User: I have a nanobody design against the transcription factor Pcc1 from Candidatus Parvarchaeota.

Target sequence: MSKPFKFEAILRIDKGREFAENALPSLLGGFTKSDRFKLSARTKGGIMQIDIKAADASMLHSVMNTLISTIKTLEMIDKYE

Starting design: QVQLVESGGGSAQPGGSLRLSCAVSGSGFDIHSLGWFRQAPGKQRELVARIMVKSGSTNYADSVKGRFTISRDNGWNTVYLQSNSLKPEDSAVYYCNVIVLDLRTDEYEAYWGQGTQVTVSS

Structure prediction before any mutation:
Amino acid sequence: MSKPFKFEAILRIDKGREFAENALPSLLGGFTKSDRFKLSARTKGGIMQIDIKAADASMLHSVMNTLISTIKTLEMIDKYE
Amino acid sequence: QVQLVESGGGSAQPGGSLRLSCAVSGSGFDIHSLGWFRQAPGKQRELVARIMVKSGSTNYADSVKGRFTISRDNGWNTVYLQSNSLKPEDSAVYYCNVIVLDLRTDEYEAYWGQGTQVTVSS
Repeated sequence: MSKPFKFEAILRIDKGREFAENALPSLLGGFTKSDRFKLSARTKGGIMQIDIKAADASMLHSVMNTLISTIKTLEMIDKYE
Repeated sequence: QVQLVESGGGSAQPGGSLRLSCAVSGSGFDIHSLGWFRQAPGKQRELVARIMVKSGSTNYADSVKGRFTISRDNGWNTVYLQSNSLKPEDSAVYYCNVIVLDLRTDEYEAYWGQGTQVTVSS
């Protein structure tokens, strides 16, 4: 039984195709399965769009913080390569 | 939809080996990446190894480099983690992970196995 997702956010990242494709395992794979949120992503023209659906605002906040932290880490690694 | 069946976990002595397997089944998607995450009690889930299906590129956690090898079976959608020279620090629940491109929606989504326990005696 799933709860309706009352909160939605969209995160768009314009960092190029290579970044978008290589980031997916870290961005999407770092979350455990849950009925309180859902993540998916699309890529087009080097832009990645992550769709976040969450049961409540607290869950949305947590998911967004984790995603942003992951992006910051990936940007640091990209700069040193 | 996407189903993941993990196997190969269990107990080992330090210095021993285990081979984990994960079979991915279902239709309506392309597999983007396959990998393994692990989670020890009181720790965050961490990436252990992943393979990008299109390029064949692999990535490993620093703590397992040289000891673990990720591979896949062409045509059967099975990913393996050969885990050699096991240490007590490798004890964790290991989760198979797949990132798929859903062909109907054009969305990338993550799916996980149920987890398999690996225990290396201290």

How does the nanobody sit on the target?

Reply: All structures and binding outcomes here are computed rather than measured, so they may be mistaken. The binder covers a target helix and a neighbouring strand. In CDR3, I99, Y108 and A110 cover the helix's hydrophobic patch of L24, P25 and L28. Binder Y108 also forms a backbone hydrogen bond with strand residue A41, while binder E107 and E109 form salt bridges with target R42 and K38. Around them, binder H32 meets target E21 and L24, binder R50 and M52 meet target P25, and framework F37 and W112 lie against target G29.

User: What does N97→R do?

Reply: Binder N97, in CDR3, only grazes target G29. Predicted affinity falls sharply, and the mutant has no reliable placement. Arginine may be too long to fit so close to the helix.

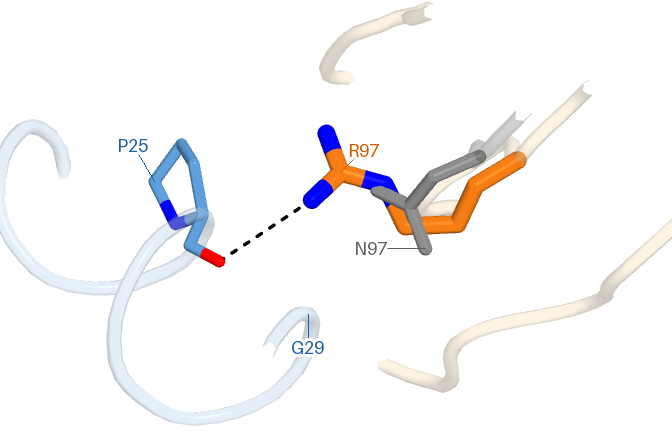
N97→R near target P25 and G29, with the old side chain gray, the new one orange and target residues blue. In every panel, a dashed line is a polar contact in that particular model; the discussion ignores those that don't recur across predictions.

User: And Y108→K?

Reply: Binder Y108 rests against target L24 and A41. The mutant is expected to be a much weaker binder. Its pose is uncertain, but lysine could make the same backbone bond, so the likely problem is trading an aromatic ring for a charge beside a leucine.

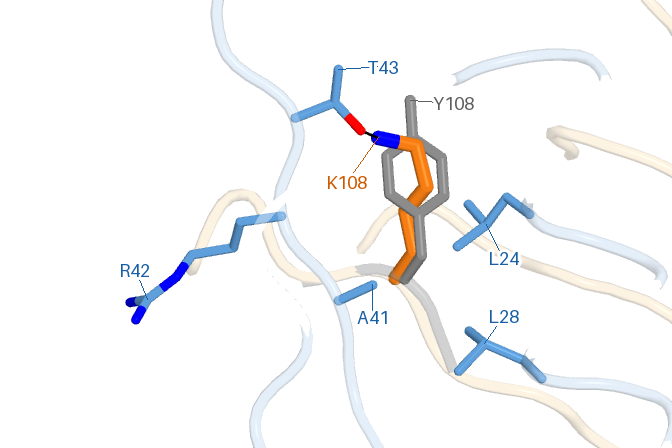
Y108→K among target L24, L28 and A41 to T43.

User: What about I99→L + Y108→L?

Reply: Binder I99 covers target L24, P25 and L28, and Y108 spans helix and strand. This mutant ranks far worse, with no dependable pose. Both new residues are hydrophobic, which suggests that shape matters too, though neither edit can be blamed alone.

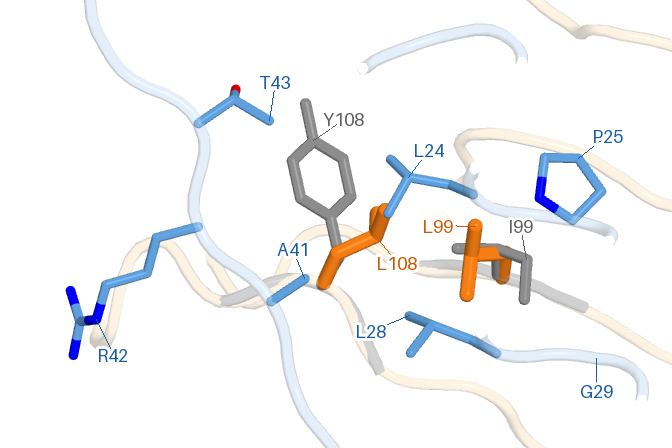
I99→L + Y108→L laid onto the parent's pose, near target L24, P25, L28 and A41.

User: How does R50→N fare?

Reply: Binder R50, in CDR2, leans on target P25. Predicted affinity rises, and this mutant becomes the parent sequence. Asparagine keeps the proline contact, so a compact, neutral side chain may suit this spot better than a long, charged one with no salt bridge to make.

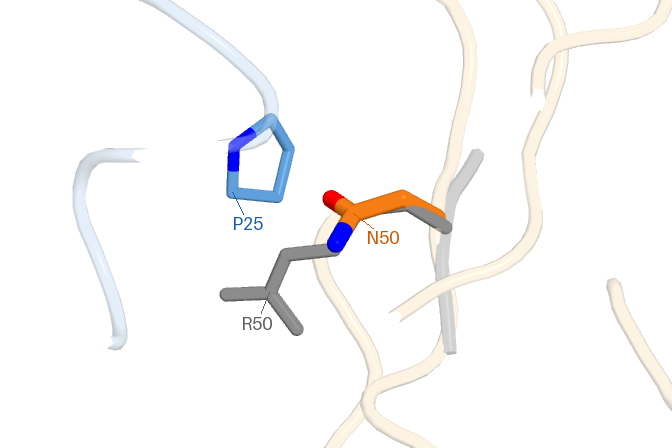
R50→N beside target P25.

User: What happens with N97→S + E107→A?

Reply: Binder N97 brushes target G29. Binder E107 hydrogen-bonds to target S40 and pairs with R42, but also lies near the acidic D51. The edits are expected to enhance affinity, and both join the parent sequence. S97 makes no steady contact, A107 touches R42, and binder E109 now reaches S40. Relief of repulsion from D51 may outweigh the lost salt bridge, although the serine could contribute too.

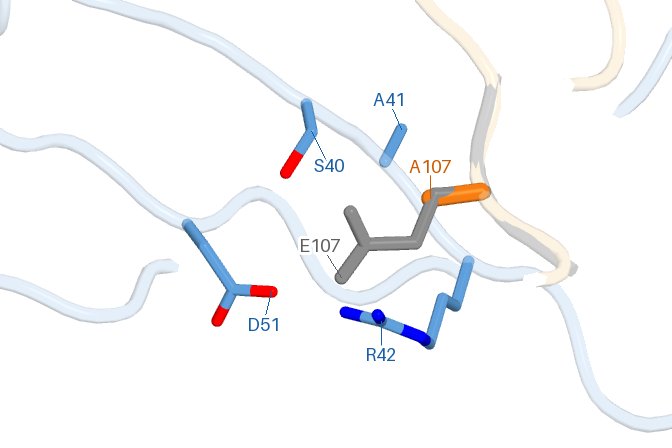
E107→A facing target S40, A41, R42 and D51.

User: And A107→F + Y108→N?

Reply: Binder A107 touches target R42, while Y108 touches L24 and A41. Predicted affinity drops steeply. F107 spreads across target S40, A41, R42 and D51, and binder H32 shifts its hydrogen bond from the backbone of target E21 to its side chain. N108 keeps the backbone bond and the L24 contact but loses the packing against A41. Losing the tyrosine ring plausibly costs more than the phenylalanine can add.

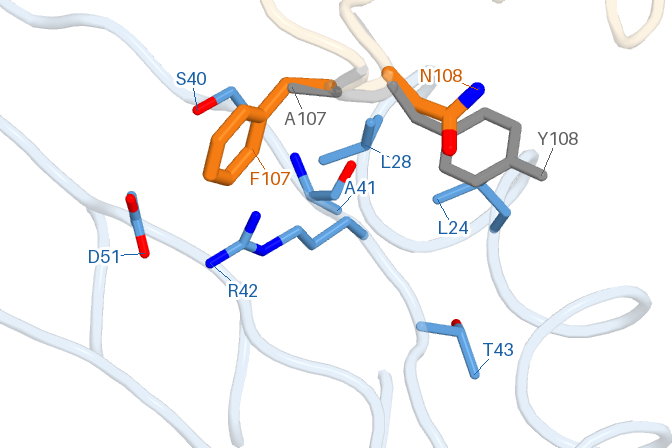
A107→F + Y108→N near target L24, S40, A41, R42 and D51.

User: What about S33→W + A107→Y?

Reply: Binder S33, in CDR1, skims target P25, and A107 sits against R42. The mutant ranks far worse and cannot be placed with confidence. Either large ring might crowd the interface.

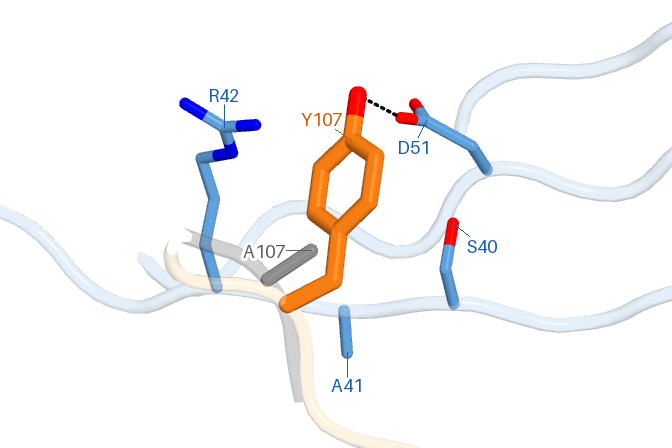
A107→Y beside target S40, A41, R42 and D51.

User: What comes of H32→W + T105→E?

Reply: Binder H32, in CDR1, touches target E21 and L24 and hydrogen-bonds to the E21 backbone. The backbone of T105, in CDR3, bonds to target R42. This pair is expected to reduce affinity greatly. E105 keeps its bond, whereas W32 keeps the packing but loses the hydrogen bond. That loss is a plausible cause, though the added charge may also matter.

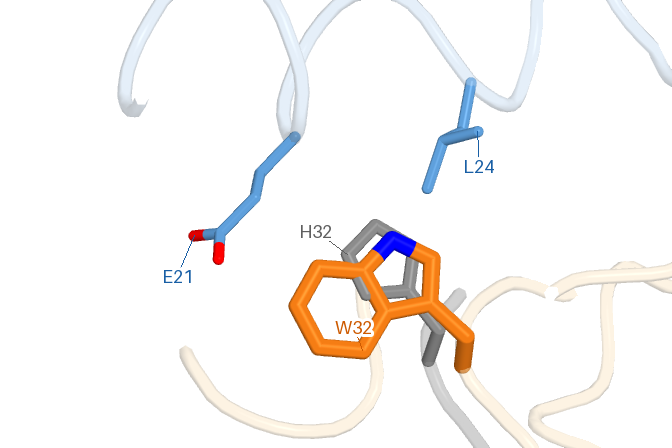
H32→W against target E21 and L24.

User: And S33→G + D106→E?

Reply: Binder S33 and CDR3 residue D106 make only glancing contact with target P25 and R42, respectively. A much weaker binder is expected. G33 has no steady contact, and E106 stays marginal. Binder M52 gains contact with P25, while binder K54 comes near target R17, a like charge. That repulsion or glycine's flexibility might hurt, but the contacts offer no clear explanation.

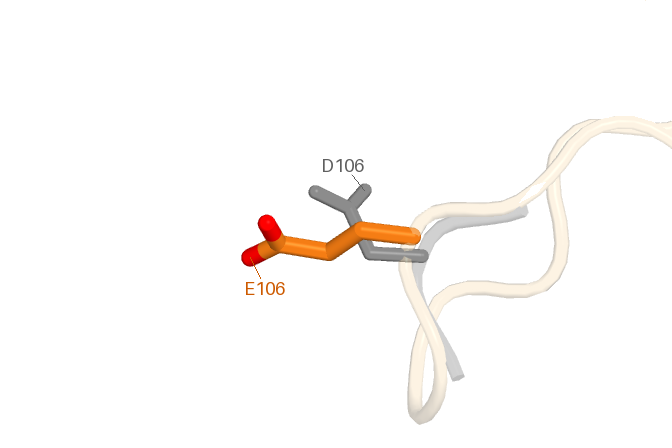
D106→E, with no target residue close enough to be drawn.

User: What does N59→F + A107→L do?

Reply: Binder N59, in CDR2, has no lasting target contact, and A107 touches only R42. The mutant ranks better and becomes the parent sequence. F59 lies against target Y80, and L107 reaches both S40 and R42, although binder T105 loses its backbone bond to R42. Added nonpolar packing probably helps, but the credit cannot be divided between the edits.

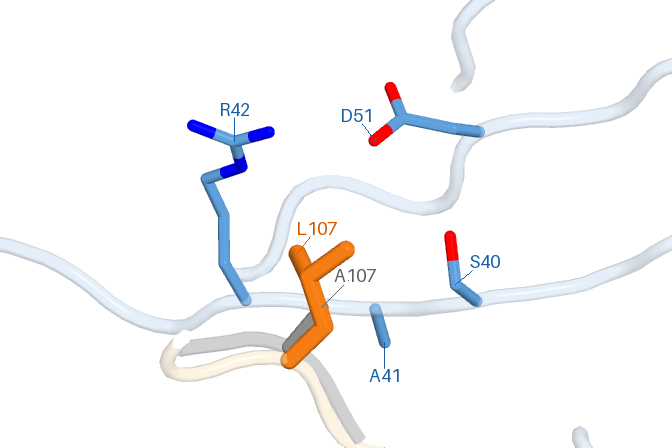
A107→L facing target S40, A41, R42 and D51.

User: How about I99→R + L107→A?

Reply: Binder I99 sits on target L24, P25 and L28, and L107 on S40 and R42. Predicted affinity falls a long way, and no trustworthy pose emerges. An earlier parent sequence tolerates A107, so the likelier culprit is arginine's charge on the hydrophobic patch.

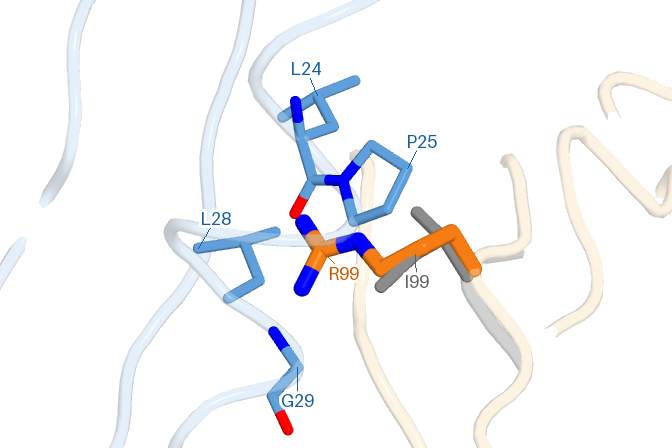
I99→R laid onto the parent's pose, near target L24, P25, L28 and G29.

User: And F59→Y + Y108→T?

Reply: Binder F59 contacts target Y80, and Y108 contacts L24 and A41. This mutant is expected to bind far more weakly, and its placement is unresolved. Threonine probably cannot cover what the ring covers, which fits the other replacements of Y108, though an effect of the new hydroxyl at 59 is not excluded.

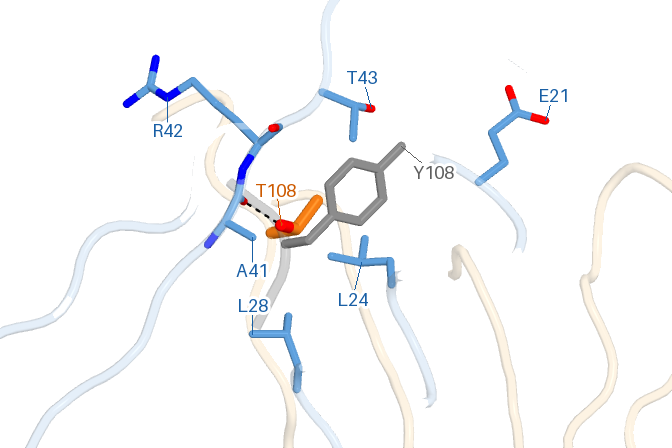
Y108→T among target E21, L24, L28 and A41 to T43.

User: What about S33→V + L107→V?

Reply: Binder S33 lightly touches target P25, while L107 lies across S40 and R42. The pair ranks far worse, leaving no reliable pose to inspect. Valine might crowd position 33 or give up useful reach at 107.

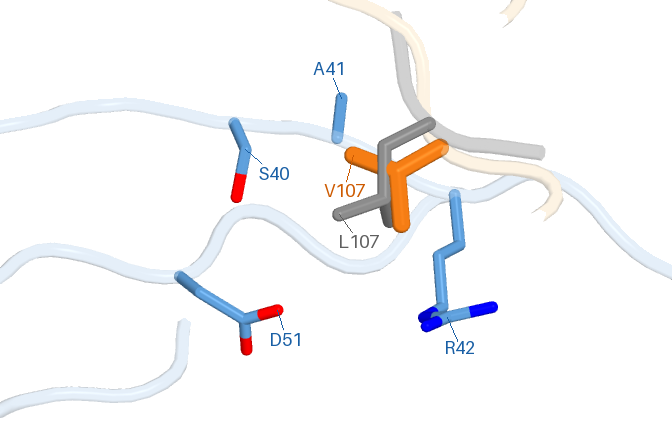
L107→V beside target S40, A41, R42 and D51.

User: What happens with L107→I + A110→L?

Reply: Binder L107 meets target S40 and R42, and A110 meets L28. The edits are expected to reduce affinity sharply. Both new residues keep those partners, and binder M52 and Y108 gain contacts with target N22 and R42, respectively. However, framework F37 loses target G30, and framework R45 loses both T32 and its hydrogen bond to the F31 backbone. The bulkier L110 may lever the framework away from that target loop.

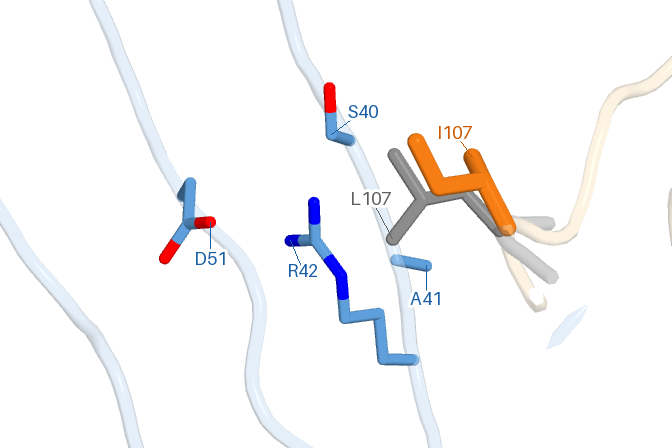
L107→I facing target S40, A41, R42 and D51.

User: And N50→R + S57→Y?

Reply: In the parent sequence, binder N50 touches target P25 and hydrogen-bonds to Y80, which CDR2 residue S57 also contacts. Predicted affinity falls markedly. R50 keeps P25 but lacks the bond, and Y57 has no stable contact, although binder H32 gains P25. Losing these Y80 interactions is the likely cost, consistent with the earlier preference for asparagine at 50.

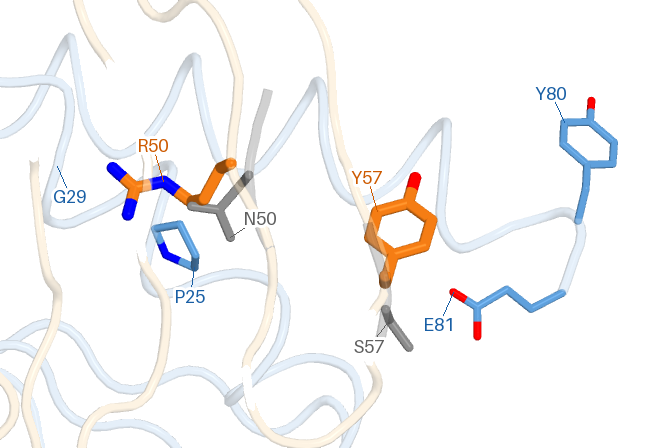
N50→R + S57→Y near target P25, G29, Y80 and E81.

User: What does S33→T + S97→L do?

Reply: Binder S33 and S97 just graze target P25 and G29, respectively. The mutant ranks far worse. T33 and L97 press more fully against those residues, and binder M52 gains target N22. The added contacts do not explain the drop, though extra bulk may keep the helix from seating well.

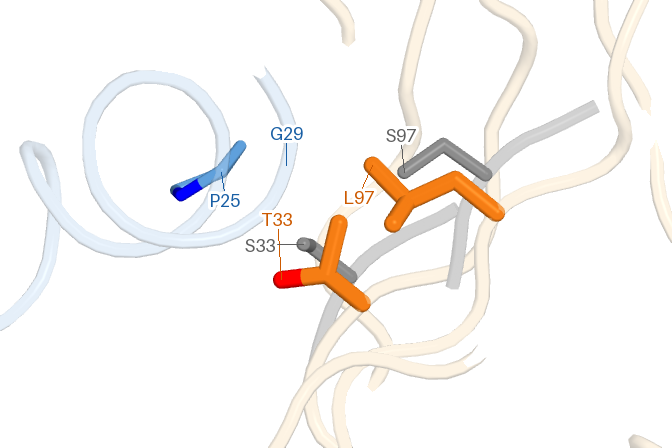
S33→T + S97→L beside target P25 and G29.

User: Which design is best overall, and what does this target want?

Reply: The best carries R50→N + N59→F + N97→S + E107→L. It is expected to be a much stronger binder than the starting design, with moderate confidence in its modelled interface.

Final design: QVQLVESGGGSAQPGGSLRLSCAVSGSGFDIHSLGWFRQAPGKQRELVANIMVKSGSTFYADSVKGRFTISRDNGWNTVYLQSNSLKPEDSAVYYCSVIVLDLRTDLYEAYWGQGTQVTVSS

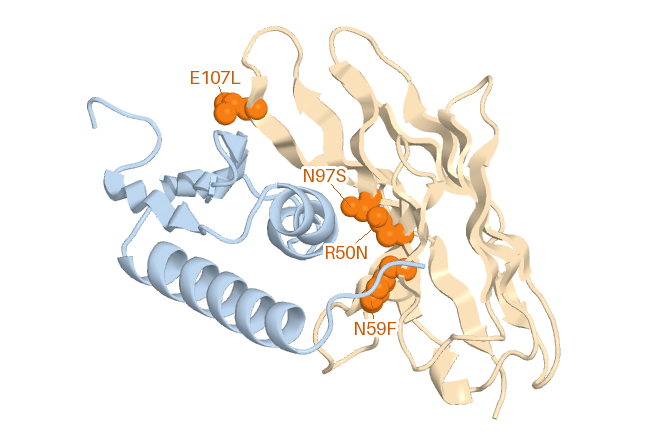
The final complex, with the target pale blue, the binder pale orange and the side chains that differ from the start as orange spheres.

The predictions favor well-fitted hydrophobic cover for target L24, P25 and L28: binder I99, a small A110, and an aromatic Y108 whose backbone pairs with target A41. Along the strand, they favor an uncharged leucine at binder 107, near target R42 and D51, and retain binder E109 opposite K38. Around target Y80, they favor a hydrogen-bonding N50, a small S57 and an aromatic F59 in the binder. Binder H32 bonds to the helix, while framework F37, R45 and W112 hold target G29 to K33.

Serine is favored at binder 33 and 97, close to the helix. The predictions argue against replacing Y108, putting positive charge at binder 50, 97 or 99, or adding bulk at 110 just to gain contact. Single edits support the preferences for N50 and Y108 and against R97; the other preferences rest on paired edits or modelled contacts and are less certain.